Tuning a two-helix minibinder against a PTS EIIB domain

The target was a PTS EIIB type-4 domain-containing protein from Bacillota, with the sequence: MKEIVFTRIDDRLIHGQVMTAWLQLSKASEVVISDDKTAKDSFMTMIMKGSMPAKIGLKVLSTDEAADYLNSEGANGKVFLLVKTPMELEKLTNKGVKIPSVCVGGMGAKAGREVLYRNISANEEERQSLKALAQNGMDVFIQVLSEDTPMKLQEVLK

The starting design was a 67-residue minibinder: SMSLRELIKELIRLFFQFLLELFYAREEYERKREIMDEREAYREFIREVRRETRRFIREVREAIRRF

The site on the target combined a helical surface, including F43, M44, I47, M48, G50 and S51, with the adjoining M52 and P53 and two loops, one around R12 to G16 and the other around A109 to A111. The binder met it mostly with its first helix. A script chose the edits, and each was made on the running best. All structures and outcomes described here were computed, and none was measured.

The first trial was E48Q, in the binder's second helix, where the glutamate formed a salt bridge with target R12. Benchmarked against the running best, the variant ranked about equally for predicted binding and was not kept. The neutral glutamine only grazed R12, and binder R31 came near that like charge. The bridge from position 48 appeared to be dispensable.

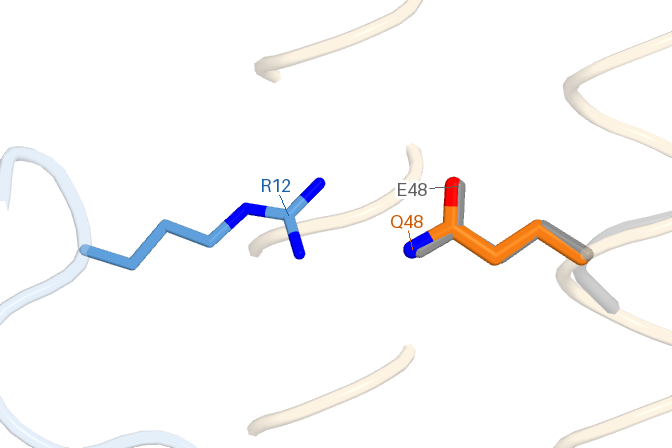
E48Q beside target R12, with the old side chain in gray, the new one in orange and the target in blue. These views use one predicted model apiece and draw its polar contacts as dashes; only those that persist from model to model count as bonds in the text.

F16V changed a first-helix phenylalanine that lay against target I47, G50 and S51. The edit hurt predicted binding and was dropped. Valine reached the same residues, and binder E21 gained contact with target G16, but binder L20 lost target M48 and binder Y24 lost its packing against target I14. Valine branches at the beta carbon, close to the backbone, which may have suited this helical position poorly.

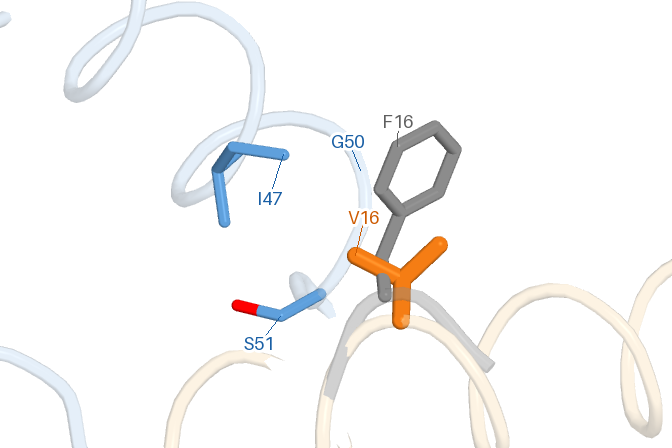
F16V with target I47, G50 and S51.

F16T put threonine against that same patch of I47, G50 and S51. In the model it strongly disfavored binding and was set aside. The contact partners were unchanged, so they did not explain the loss. Threonine shares valine's branching and adds a hydroxyl, which may have been costly to bury on a largely nonpolar surface.

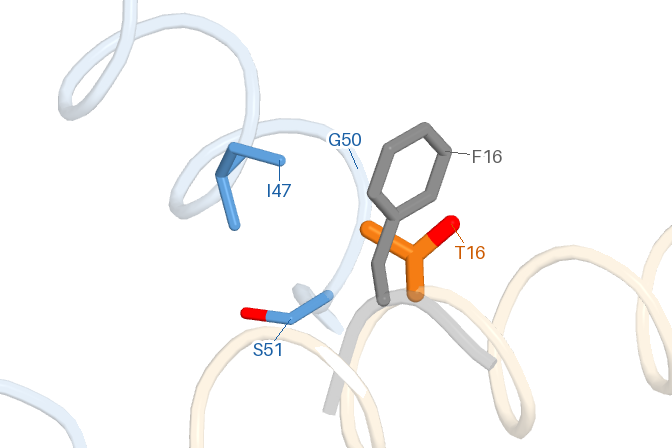
F16T with target I47, G50 and S51.

L20I altered the first-helix leucine that nestled among target I14, I47 and M48. Under this edit the predicted affinity moved downward, and leucine stayed. Isoleucine kept those partners, but binder Y24, one turn away, no longer rested against target I14 and H15. Since the two side chains are equal in size and similarly hydrophobic, shape was the likely cause.

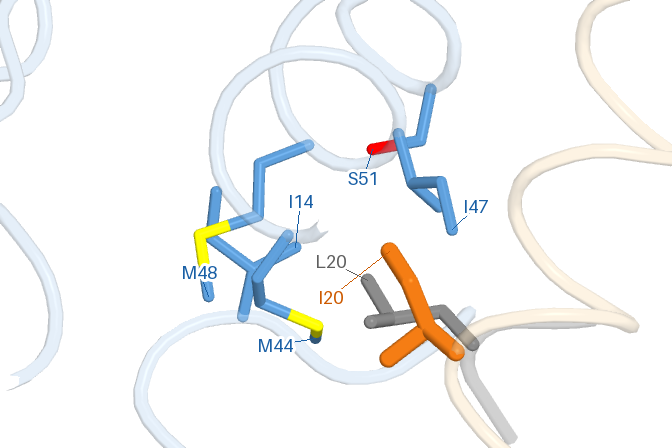
L20I among target I14, M44, I47, M48 and S51.

R55N replaced a second-helix arginine that only brushed target G16 and T20. The variant ranked level with the running best for predicted binding and was not adopted. Asparagine made no lasting contact with the target, suggesting that the arginine had contributed little.

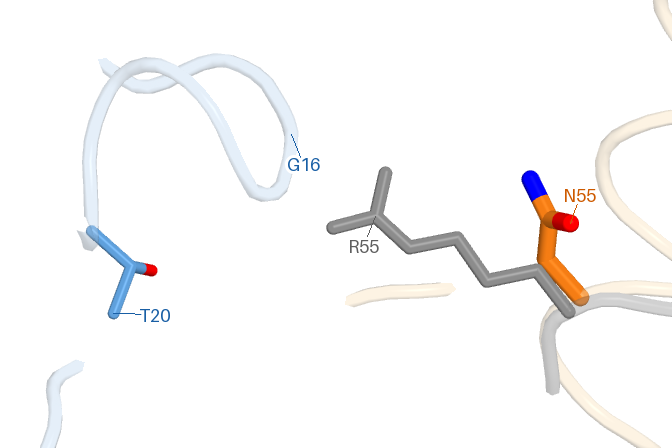
R55N near target G16 and T20.

E21Q removed the charge from a first-helix glutamate that lay against target H15 and hydrogen-bonded to the backbone of G16. This hurt computed binding, so the glutamate remained. Glutamine kept both interactions and also leaned on G16, leaving no lost contact to blame. A charged carboxylate generally accepts a backbone hydrogen bond more strongly than an amide does, which may account for the difference.

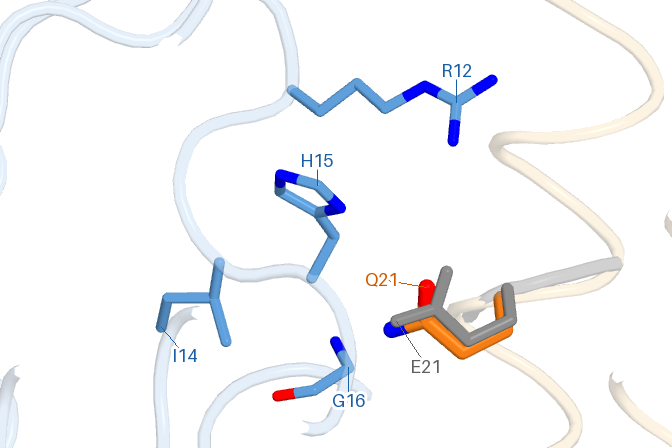
E21Q with target R12, I14, H15 and G16.

R55I exchanged the arginine skimming target G16 and T20 for a hydrophobic residue. Its predicted influence on binding was neutral, and it was not retained. Like asparagine, isoleucine found no steady partner, as would be expected at the rim of an interface.

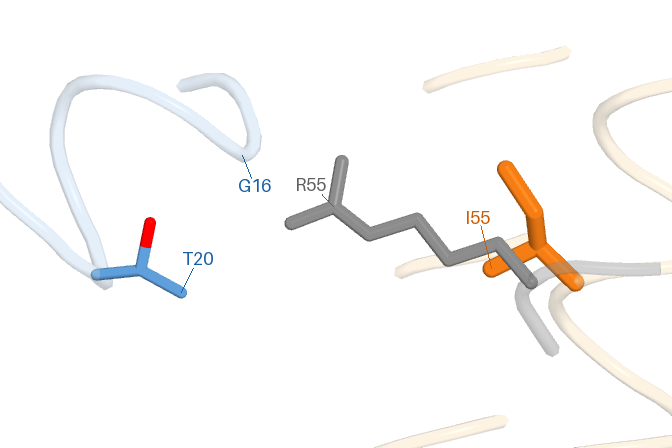
R55I near target G16 and T20.

E21P placed proline where the glutamate met target H15 and the G16 backbone. The modelled affinity moved downward, and the edit was discarded. Proline held no stable contact with the target. Binder Q17 gained a hydrogen bond to the backbone of target S51 and binder F23 reached target F43, while binder I35 left target K110 and A111. Losing the bond to G16 probably mattered, and proline may also have distorted the helix.

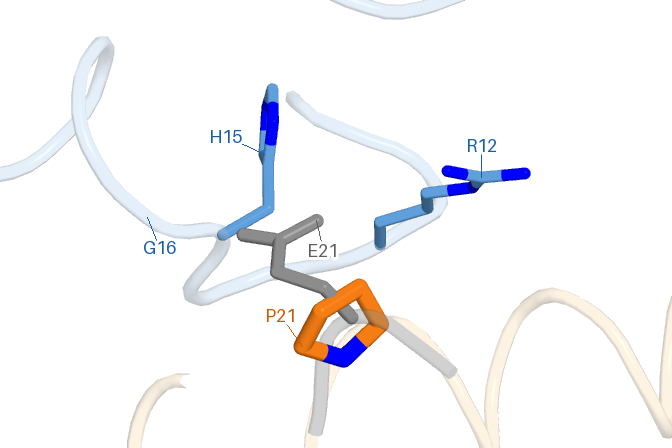
E21P with target R12, H15 and G16.

F16Y added a hydroxyl to the ring lying over target I47, G50 and S51. Set against the running best, it ranked about the same for predicted binding, and phenylalanine was kept. Tyrosine covered the same patch, although binder E21 lost its packing with target H15 and binder I35 parted from target K110 and A111. Unlike threonine, tyrosine has no beta branch and carries its hydroxyl far from the backbone, which may explain why it was tolerated.

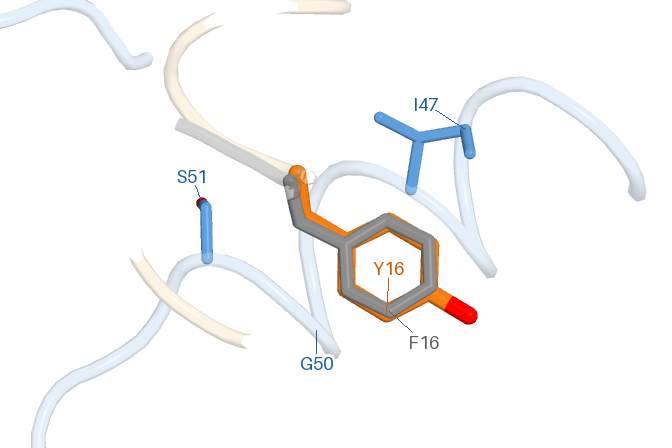
F16Y with target I47, G50 and S51.

Y24F took the hydroxyl from a first-helix tyrosine that hydrogen-bonded to the backbone of target R12 and I14 and rested against R12, I14 and H15. It neither helped nor hurt predicted binding and was not carried forward. Phenylalanine touched only R12. The hydrogen bonds evidently gave little net benefit, perhaps because they only repaid the cost of taking the hydroxyl out of water.

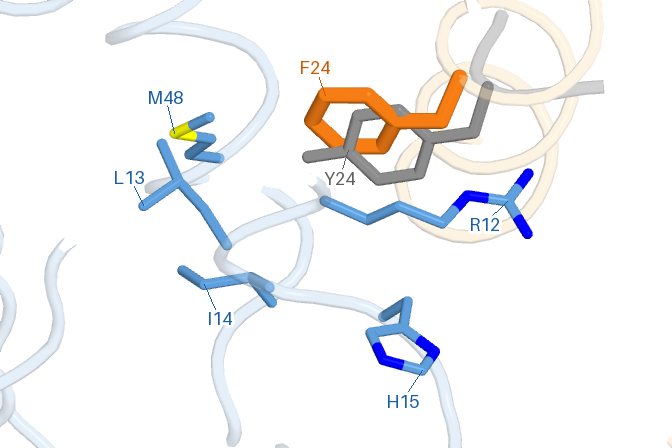
Y24F with target R12, L13, I14, H15 and M48.

R13W changed the first-helix arginine that lay along target S51, M52 and P53. The edit was predicted to disfavor binding strongly and was rejected. The binder could no longer be placed on the target with confidence, so no new contacts could be read. A broad, rigid indole may have fitted poorly where a flexible, charged side chain had been.

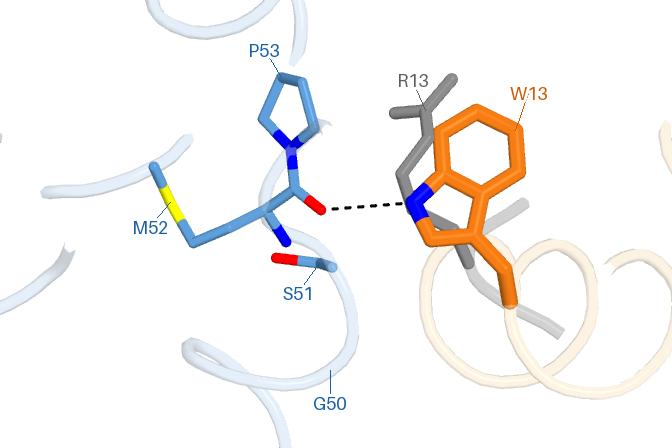
R13W with target G50, S51, M52 and P53.

Y24D put a short acid in place of the tyrosine that contacted target R12, I14 and H15 and made backbone hydrogen bonds there. Under Y24D the predicted affinity moved upward, and the variant became the running best. Aspartate sat against R12 and formed a salt bridge with it, while the bridge from binder E48 disappeared. As phenylalanine had changed little, the gain probably came from a well-placed negative charge more than from removing the hydroxyl.

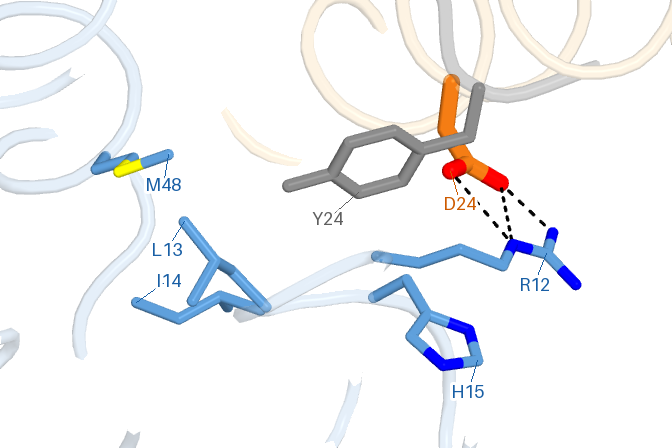
Y24D with target R12, L13, I14, H15 and M48.

F16A, made on the design now carrying D24, removed the ring that covered target I47, G50 and S51. It ranked equally with the running best for computed binding and was not kept. Alanine touched G50 and S51 but not I47, and binder Q17 settled against S51 and hydrogen-bonded to its backbone. The ring was therefore not essential, at least in this background. Alanine favors helices, so the result supported the idea that branching, more than small size, had counted against valine and threonine.

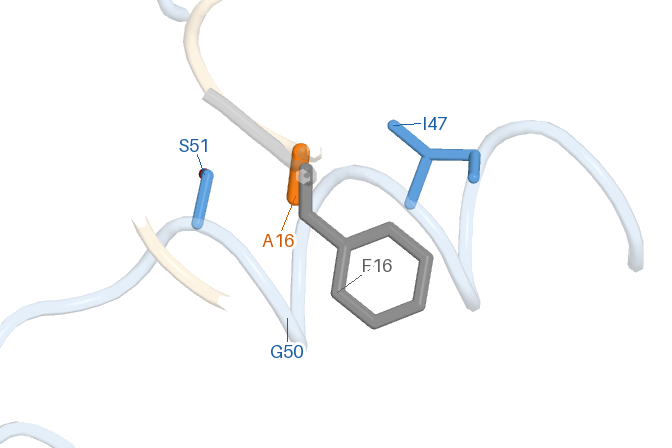
F16A with target I47, G50 and S51.

R13L replaced the arginine that, in the running best, lay against target S51 and M52. This hurt predicted binding, and arginine stayed. Leucine reached only S51. Binder Q17 gained packing and a backbone hydrogen bond at that serine, but binder L20 lost target M48 and binder E28 lost a salt bridge to target R12. Together with the tryptophan result, this suggested that the position benefited from arginine's reach or its polar tip.

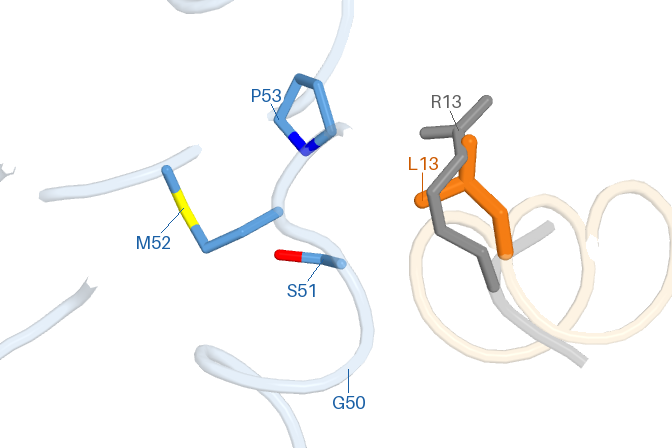
R13L with target G50, S51, M52 and P53.

E28R reversed the charge of a first-helix glutamate that leaned on target R12 and formed a salt bridge with it. The edit disfavored binding in the model and was dropped. The new arginine sat close to the positive R12, and binder L20 lost contact with target I14. Repulsion between the two arginines was the likely cause.

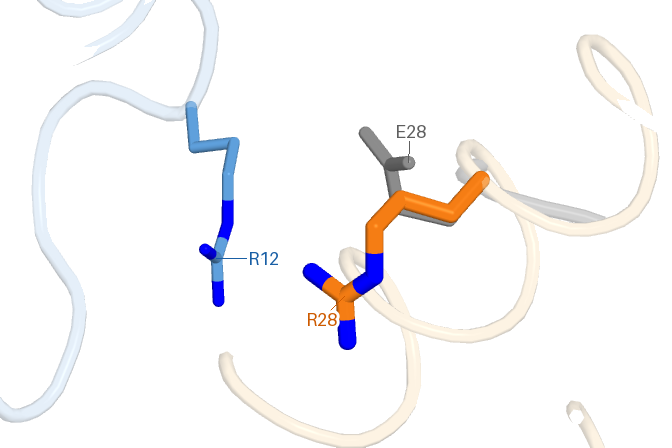
E28R beside target R12.

R55H altered the second-helix arginine, which now made only glancing contact with target G16 and Q17. The predicted affinity did not move appreciably, and the running best stood. Histidine lay against target Q17 and hydrogen-bonded to it. A bond at the rim competes with water, which may be why this one brought no advantage.

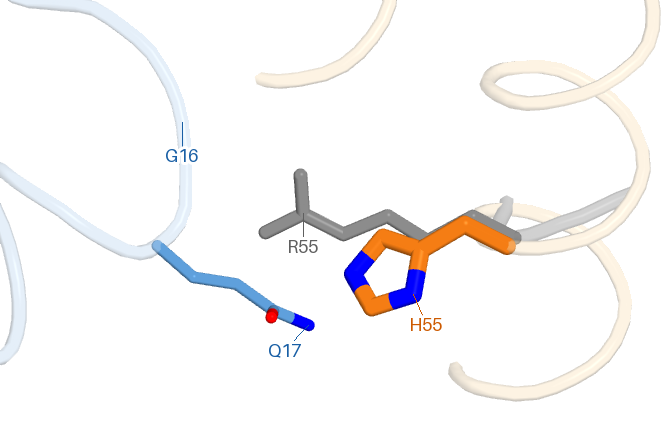
R55H near target G16 and Q17.

L20I was then tried with D24 present, the leucine still sitting among target I14, I47 and M48. Compared with the running best, the variant ranked lower for predicted binding and was not adopted. Isoleucine again kept those partners, and this time the salt bridge from binder E28 to target R12 was lost. A decline in both backgrounds suggested that the beta branch subtly disturbed how the helix sat.

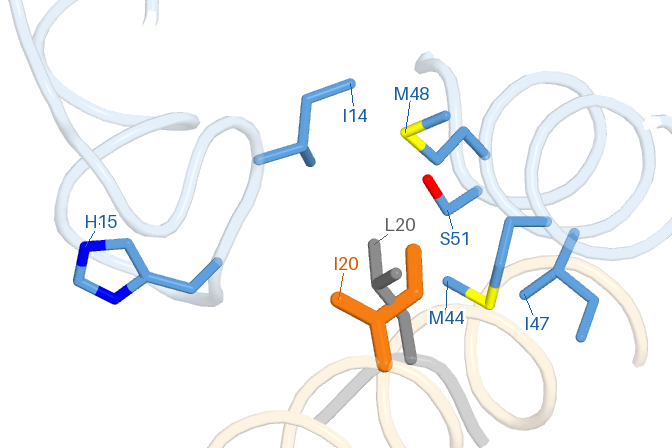
L20I among target I14, H15, M44, I47, M48 and S51.

E21W set a large aromatic residue where the glutamate touched target H15 and hydrogen-bonded to the G16 backbone. It hurt predicted binding badly and was discarded. Tryptophan found no steady contact. Binder Q17 gained packing and a backbone hydrogen bond at target S51, and binder F23 met target I47, but binder I35 lost target K110 and A111. The indole could not stand in for a hydrogen-bond acceptor, and its bulk may have shifted the helix.

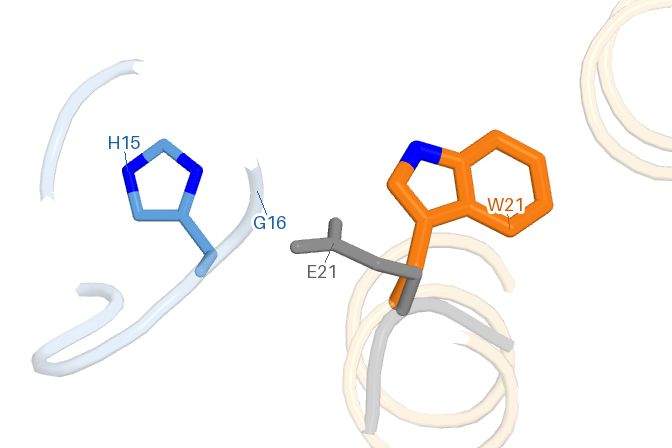
E21W with target H15 and G16.

E28Q neutralized the glutamate that rested against target R12 and made a salt bridge with it. The edit favored predicted binding, and the variant became the running best. Glutamine still lay against R12, without the bridge, so the contacts alone did not explain the gain. With binder D24 one turn away already pairing with R12, a second acid may have been redundant and repelled its neighbor. Glutamine would relieve that without the opposing positive charge that arginine had brought.

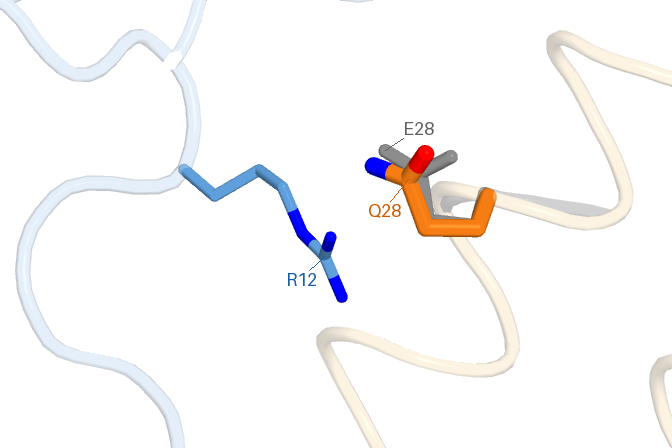
E28Q beside target R12.

The best design overall carried Y24D and E28Q. It ranked far above the start for predicted binding, and its interface was modelled with confidence. Its sequence was: SMSLRELIKELIRLFFQFLLELFDAREQYERKREIMDEREAYREFIREVRRETRRFIREVREAIRRF

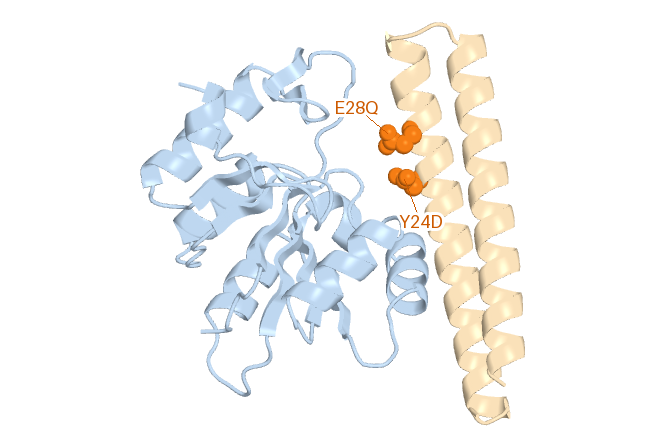
The whole final complex, with the target in pale blue, the binder in pale orange and the side chains that differ from the start as orange spheres.

The predictions favored a binder whose first helix laid a hydrophobic face on the target's helical surface and offered polar groups to the neighboring loop. Binder L20, among target I14, I47 and M48, did better as leucine than as isoleucine. Binder position 16, over target I47, G50 and S51, accepted phenylalanine, tyrosine or alanine, but not the beta-branched valine or threonine. Binder R13, along target S51 and M52, was preferred to either hydrophobic replacement. In the final model, binder L19 also met target I47, F23 met F43 and M44, I35 met A109 to A111, and R31 formed a salt bridge with D11 while lying near the like charges of K110 and R113, although these binder positions were never varied.

On the polar side, the predictions favored glutamate at binder position 21, against target H15 and the G16 backbone, over glutamine, proline and especially tryptophan. At target R12 they favored an aspartate at binder position 24 with a neutral glutamine beside it at 28, where a second acid was less good and a positive charge was to be avoided. Binder positions 48 and 55, on the second helix, were indifferent to the edits tried. For predicted binding, the placement of charge and the shape of side chains on the first helix mattered more than simply adding contacts.